# Designing a minibinder for a YlxR domain-containing protein

How does a small protein grip a surface crowded with positive charge? This site on a YlxR domain-containing protein from Mycoplasmatota mixes flexible lysines and arginines with hydrophobic side chains and exposed strand backbone. A binder must accommodate all of these while competing with water for every polar group.

The target sequence: MTLKMKSDKKNEGFSRKCIATGLIVPENQMLRFDYNKNENLIKLDVNRELKGRGAYFIATEENWNTVVRKKCLNKTFRTAVPKEVYERIEAELKEGKWLKRID

The starting minibinder, 92 residues long: SPKLIYDGVTYPLSRREYNFLSSMIDIFDNASKYSEDELSSKVKKLMKENRSLLPEEYDEDDVADEARQMDPEDAKKFMVDIFLEAQRRRAQ

All structures and binding outcomes here are computed, and none has been measured in an experiment.

In the starting model, the binder's first strand pairs with the target's Met1 to Met5. Its third helix faces the target's Arg16, Lys17, Lys37, Arg53 and Arg78, and its fourth lies against the target's Phe14. Each design is compared with the baseline, the best design up to that point.

## Leucine 4 to valine

What happens when the binder's strand changes leucine 4 to valine? The design is expected to be a weaker binder, and the baseline stands. Leu4 rests against the target's Leu3, but the variant has no reliable predicted pose. Valine suits strands, so its shorter reach may be the problem.

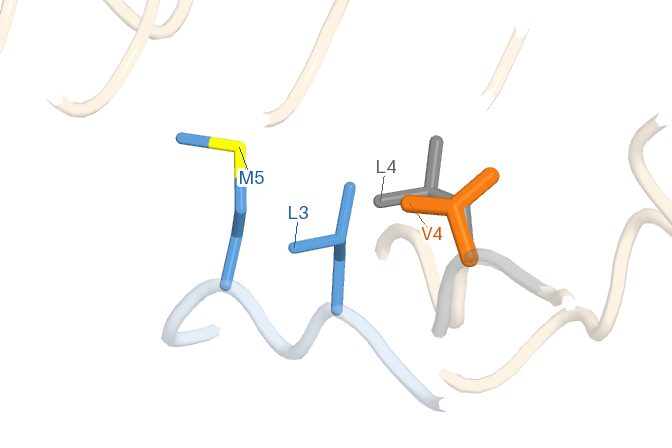
Leucine 4 to valine, overlaid on the baseline pose near the target's Leu3 and Met5, with the old side chain gray, the new one orange and target residues blue. These views use one predicted model apiece and draw its polar contacts as dashes; the description keeps to bonds found in a majority of the models.

## Glutamate 66 to methionine

How does the third helix take glutamate 66 to methionine? Binding is expected to weaken, so the substitution is dropped. Glu66 forms a salt bridge with the target's Arg16, which neutral methionine cannot do. The lost charge is a plausible cause, though the variant's placement is too uncertain to inspect.

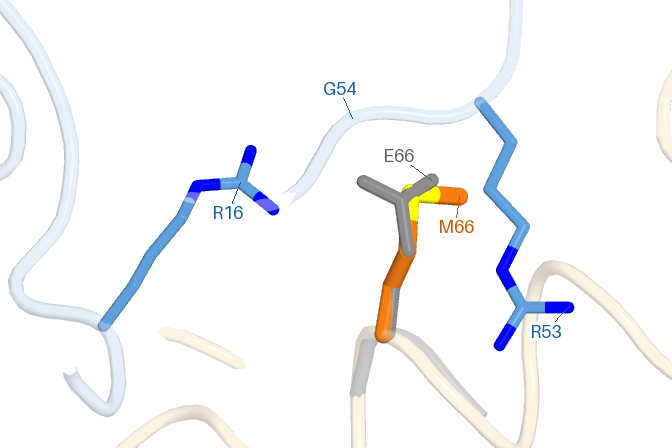
Glutamate 66 to methionine, overlaid on the baseline pose near the target's Arg16, Arg53 and Gly54.

## Leucine 13 to glutamine and aspartate 59 to tyrosine

What about two loop substitutions, leucine 13 to glutamine and aspartate 59 to tyrosine? The pair is expected to make a weaker binder and is discarded. Leu13 only grazes the target's Leu3, while Asp59 forms a salt bridge with its Lys37. No dependable pose emerges, and either substitution could be responsible.

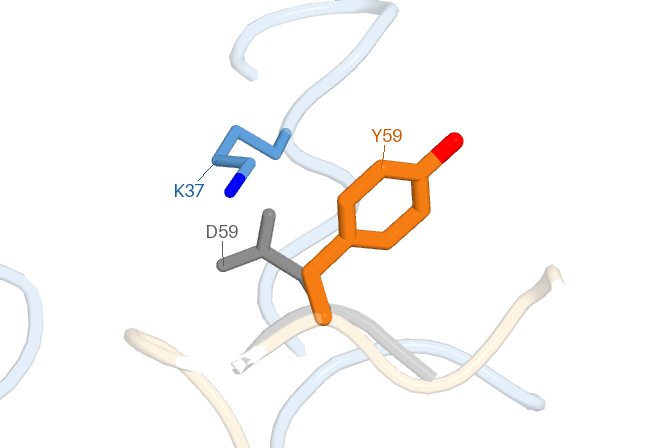
Aspartate 59 to tyrosine, overlaid on the baseline pose beside the target's Lys37.

## Aspartate 62 to glutamate

Does aspartate 62 to glutamate, in the third helix, make a difference? The expected result is a weaker binder, so Asp62 stays. It forms salt bridges with the target's Lys37 and Arg53. Glutamate keeps the charge but holds it farther out, which might fit poorly, although the model cannot place this variant with confidence.

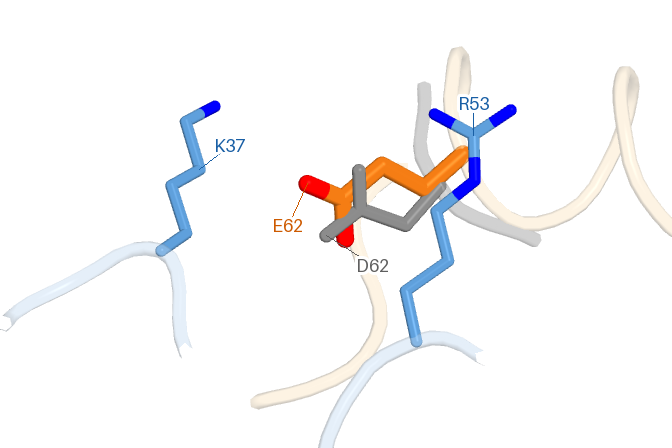
Aspartate 62 to glutamate, with the target's Lys37 and Arg53.

## Aspartate 74 to glutamate

And aspartate 74 to glutamate, in the fourth helix? This design is also expected to bind more weakly and is set aside. Asp74 touches the target's Phe14 and hydrogen bonds to the backbone of its Ser15. The variant's pose is uncertain, but a longer side chain could overshoot a partner as fixed as backbone.

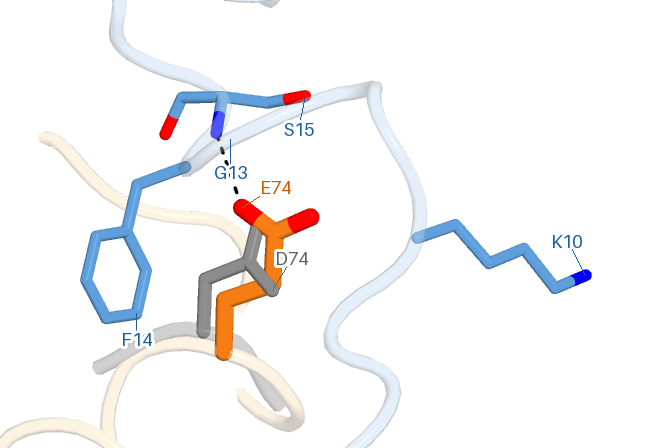
Aspartate 74 to glutamate, near the target's Gly13, Phe14 and Ser15.

## Glutamine 69 to aspartate

What does glutamine 69 to aspartate do in the third helix? It is expected to make a far stronger binder, which becomes the baseline. Gln69 meets the target's Lys17 through a hydrogen bond between backbones. Asp69 keeps that bond, nestles against the lysine and forms a salt bridge with it. Adding a complementary charge where the backbone is already aligned probably explains the gain, which comes even as the binder's Arg68 nears the like-charged Arg53 of the target.

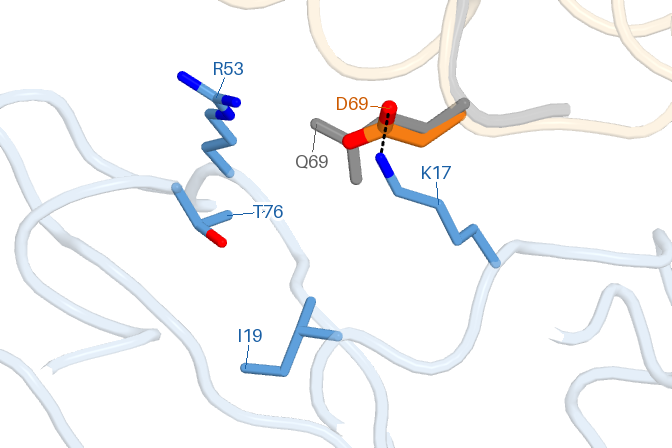
Glutamine 69 to aspartate, with the target's Lys17, Ile19 and Arg53.

## Leucine 4 to phenylalanine

How does the strand respond to leucine 4 to phenylalanine? Expected binding is about the same, and Leu4 is retained. Phe4 keeps the contact with the target's Leu3 and also reaches its Met5. Alongside the valine result, this suggests that leucine supplies enough reach and extra bulk adds little.

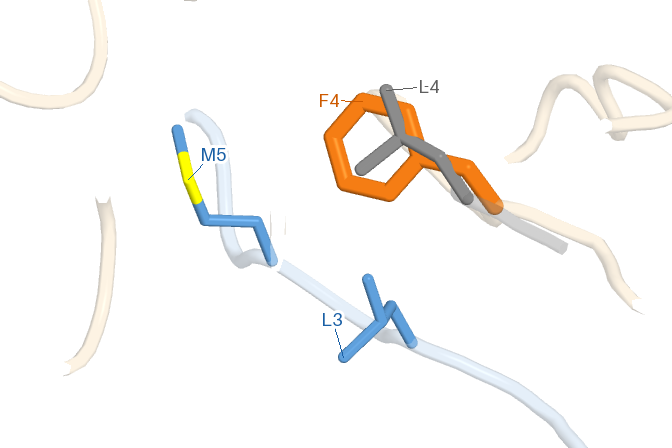
Leucine 4 to phenylalanine, beside the target's Leu3 and Met5.

## Serine 1 to threonine and aspartate 59 to glutamine

What comes of pairing serine 1 to threonine with aspartate 59 to glutamine? The design is expected to bind much as the baseline does, and neither substitution is kept. At the binder's tip, either residue just brushes the target's Met1. Gln59 gives up the salt bridge to the target's Lys37 and finds no lasting replacement, hinting that this bridge is dispensable.

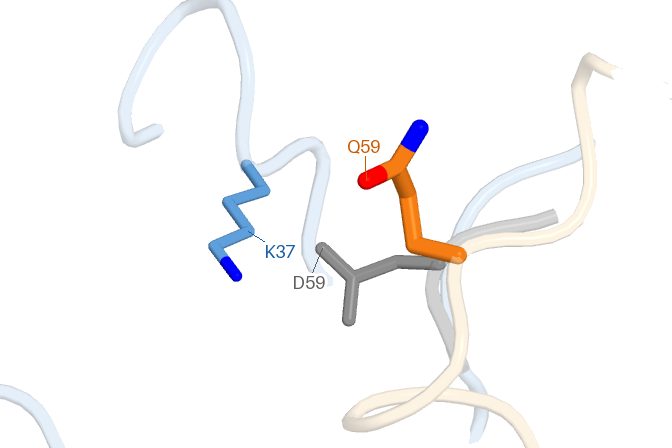
Aspartate 59 to glutamine, with the target's Lys37.

## Glutamate 66 to proline

What follows from glutamate 66 to proline? A far weaker binder is expected, and the baseline holds. Here Glu66 pairs with the target's Arg16 and hydrogen bonds to its Gly54 backbone, whereas Pro66 merely skims Arg16 and Arg53. The binder's Asp62 also loses the target's Arg53, and its Asp71 loses a backbone bond to Ser15. Proline removes the charge and may distort the helix too.

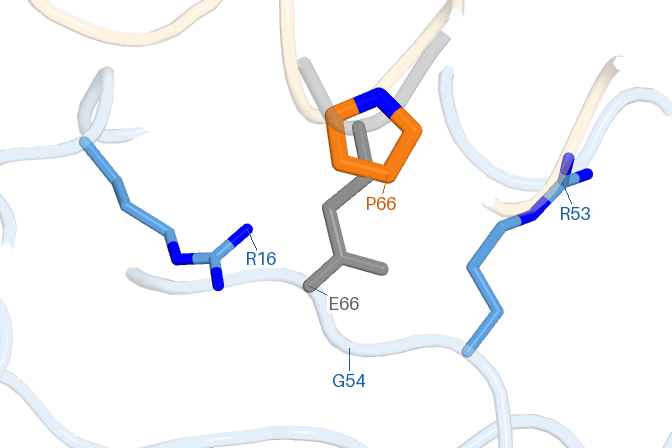
Glutamate 66 to proline, with the target's Arg16, Arg53 and Gly54.

## Aspartate 62 to serine

Does aspartate 62 to serine alter the picture? Little change in binding is expected, so the baseline remains. Ser62 still touches the target's Arg53 but forms no salt bridge with it or with Lys37. Meanwhile the binder's Glu66 settles against Arg53 and its Asp69 pairs with that arginine, so neighboring acids may be compensating.

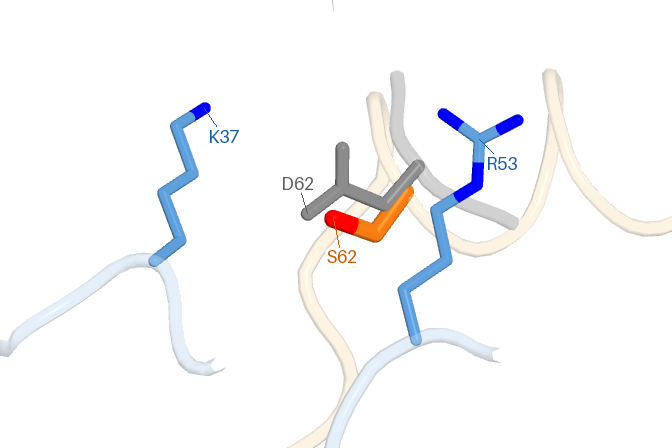
Aspartate 62 to serine, with the target's Lys37 and Arg53.

## Aspartate 62 to lysine and lysine 76 to leucine

How do aspartate 62 to lysine and lysine 76 to leucine fare together? They are expected to give a far weaker binder and are not adopted. Lys76, in the fourth helix, has only slight contact with the target's Met5, while Asp62 pairs with its Lys37 and Arg53. A lysine facing those positive charges could be repelled, but without a trustworthy pose or separate tests, the cause stays open.

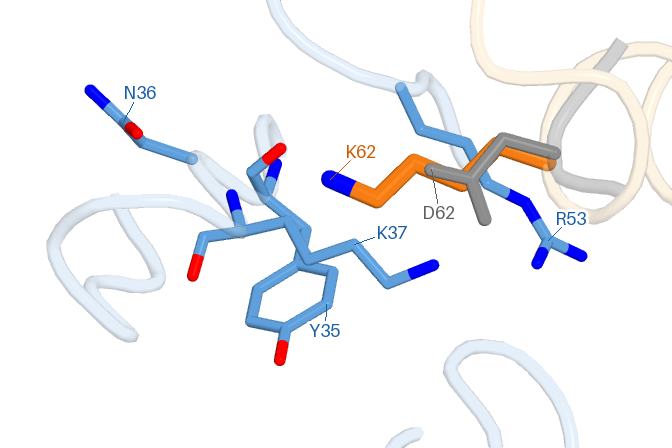
Aspartate 62 to lysine, overlaid on the baseline pose near the target's Lys37 and Arg53.

## Tyrosine 6 to asparagine

What is the effect of tyrosine 6 to asparagine, in the binder's strand? Expected binding stays roughly level, and Tyr6 remains. The tyrosine lies against the target's Met5 and Ser7. Asn6 keeps only Met5, and the binder's Asp7 also loses touch with Ser7, so the ring and these contacts appear to contribute little.

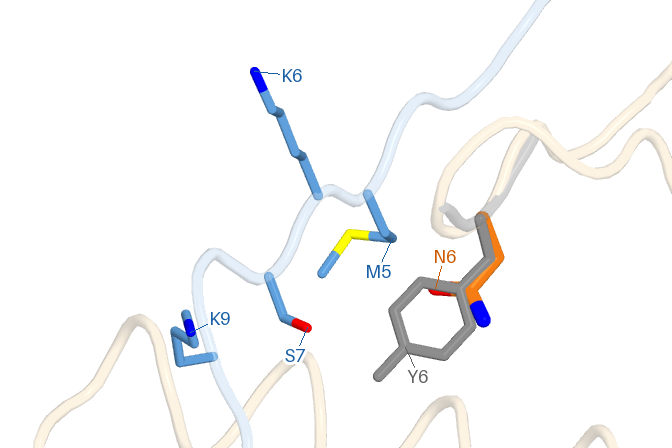
Tyrosine 6 to asparagine, near the target's Met5, Lys6 and Ser7.

## Aspartate 59 to glutamine

What does aspartate 59 to glutamine do by itself? The design is expected to be about as strong a binder as the baseline, which it does not replace. The salt bridge to the target's Lys37 gives way to glancing contact with Lys37 and Asn38, and the binder's Lys44 moves away from the target's like-charged Arg78. The loop's charge again seems optional.

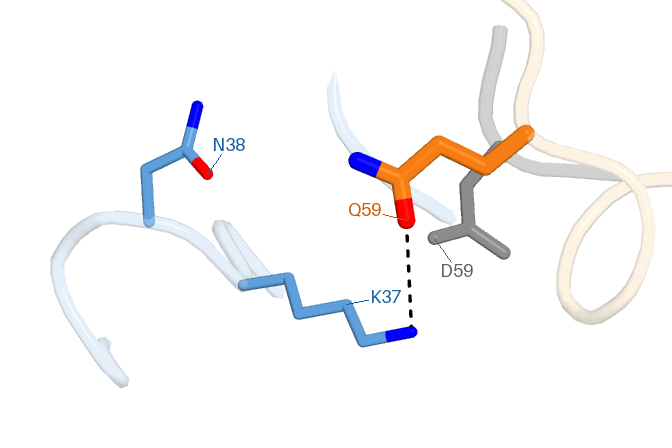
Aspartate 59 to glutamine, with the target's Lys37 and Asn38.

## Aspartate 71 to phenylalanine and lysine 77 to isoleucine

What happens with aspartate 71 to phenylalanine plus lysine 77 to isoleucine? This is expected to be a stronger binder, and both substitutions enter the baseline. In the loop before the fourth helix, Phe71 preserves Asp71's backbone bond to the target's Ser15. Within that helix, Ile77 loses the lysine's hydrogen bond to the target's Lys6 backbone but stays against Ser7 and Phe14. The binder's Asp7 gains a hydrogen bond to Ser7.

Isoleucine may suit the aromatic ring and the positive surroundings better than lysine does, but neither substitution can be credited alone.

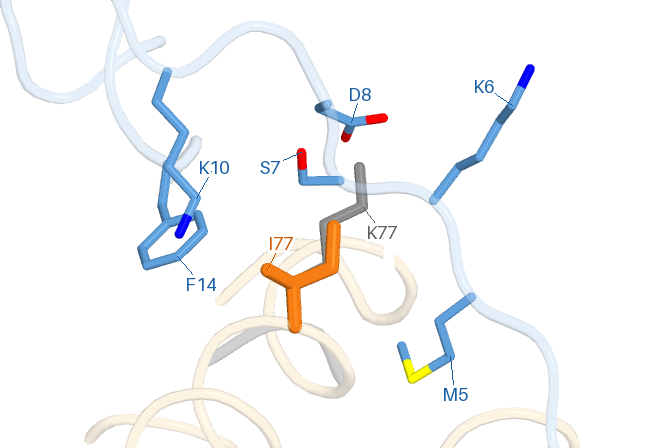
Lysine 77 to isoleucine, with the target's Lys6, Ser7 and Phe14.

## Proline 2 to methionine

Does proline 2 to methionine matter, just ahead of the strand? Binding is expected to be essentially unchanged, so Pro2 stays. Both residues lean on the target's Met1. The binder's Ser1 gains a backbone hydrogen bond to Met1, perhaps worth little between chain ends that readily fray.

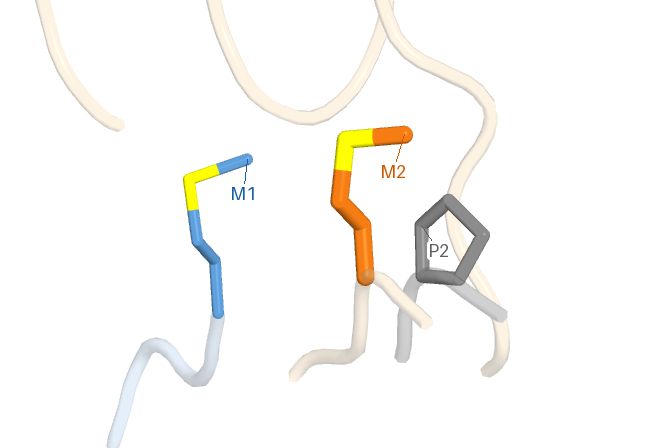
Proline 2 to methionine, beside the target's Met1.

## Glutamate 66 to leucine

Where does glutamate 66 to leucine lead? The design is expected to be a far weaker binder and is passed over. Leu66 touches the target's Arg16 but cannot form the salt bridge. The binder's Phe71 gains contact with the target's Ile24, yet both it and Asp74 lose their hydrogen bonds to the Ser15 backbone. Leucine suits helices, so the missing charge is a likelier cause than helix distortion.

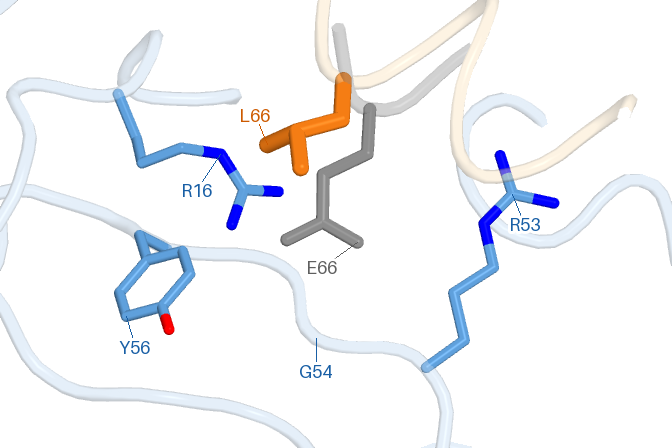
Glutamate 66 to leucine, with the target's Arg16, Arg53 and Tyr56.

## Leucine 21 to histidine and glutamate 66 to glutamine

What about leucine 21 to histidine combined with glutamate 66 to glutamine? Far weaker binding is expected, and the baseline is kept. In the first helix, His21 still touches the target's Leu3, but the binder's Ile25 no longer does. Gln66 trades the salt bridge with the target's Arg16 for simple contact with Arg53, and the binder's Glu36 loses its bridge to Lys17. The lost acid fits the earlier results, though a polar histidine in a hydrophobic patch could also hurt.

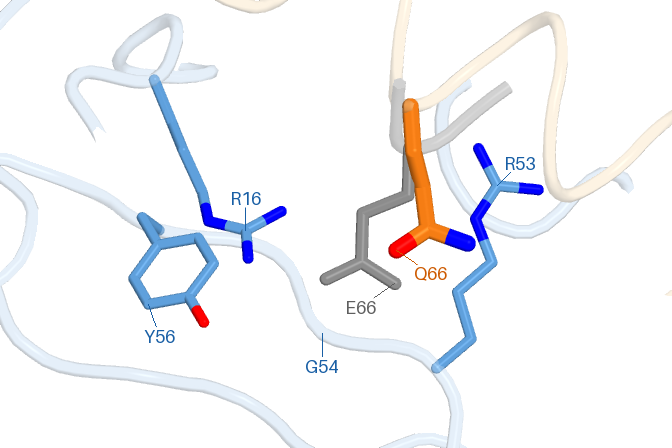
Glutamate 66 to glutamine, with the target's Arg16, Arg53 and Tyr56.

## Glutamate 66 to aspartate

How does glutamate 66 to aspartate compare? It is expected to be a stronger binder and becomes the baseline. The shorter acid switches its salt bridge from the target's Arg16 to Arg53. The binder's Asp65 loses its bridge to Arg53, and its Glu36 the one to Lys17. In return, the binder's Arg68 moves clear of Arg53, its Asp61 backbone hydrogen bonds to the target's Arg78, and its Phe71 lies against Ser15. Position 66 seems to need a negative charge, with aspartate perhaps letting the helix sit more comfortably.

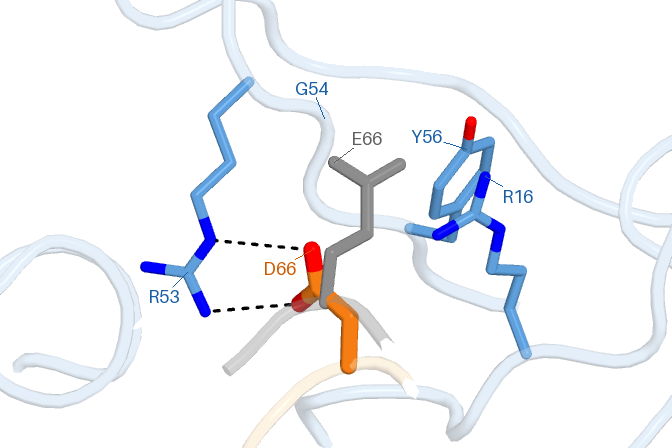
Glutamate 66 to aspartate, with the target's Arg16, Arg53 and Tyr56.

## What this target wants from a binder

The best design overall carries glutamate 66 to aspartate, glutamine 69 to aspartate, aspartate 71 to phenylalanine and lysine 77 to isoleucine. It is expected to be a far stronger binder than the starting design, and its interface is modelled with confidence.

Its sequence: SPKLIYDGVTYPLSRREYNFLSSMIDIFDNASKYSEDELSSKVKKLMKENRSLLPEEYDEDDVADDARDMFPEDAKIFMVDIFLEAQRRRAQ

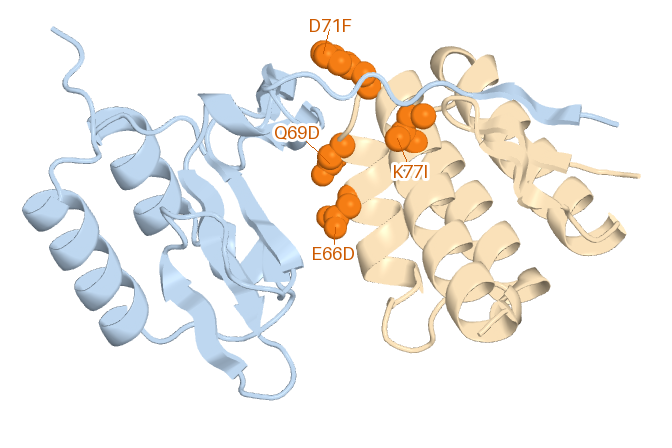
The whole final complex, with the target pale blue, the binder pale orange and side chains that differ from the start as orange spheres.

The predictions favor short acids on the binder's third helix, above all Asp69 against the target's Lys17 and Asp66 against its Arg53. Other charges matter less: glutamine at binder position 59 or serine at 62 changes little.

They also favor a hydrophobic patch around the target's Phe14, formed by the binder's Met70, Ile77 and Phe78, with Asp74 and the backbone of Phe71 hydrogen bonding to the target's Ser15. The support for Phe71 and Ile77 applies to them as a pair. Along the target's first strand, the models retain backbone pairing through the binder's Lys3, Ile5 and Asp7, while its Leu4, Tyr18, Leu21 and Ile25 cover the target's Leu3. Leucine or phenylalanine serves at position 4, and positions 2 and 6 tolerate the changes tried.

The predictions argue against a neutral residue at binder position 66 and, less directly, a positive one at 62. On the starting design, they also disfavor valine at 4 and glutamate at 62 or 74, so on this surface a side chain's reach appears to count along with its charge.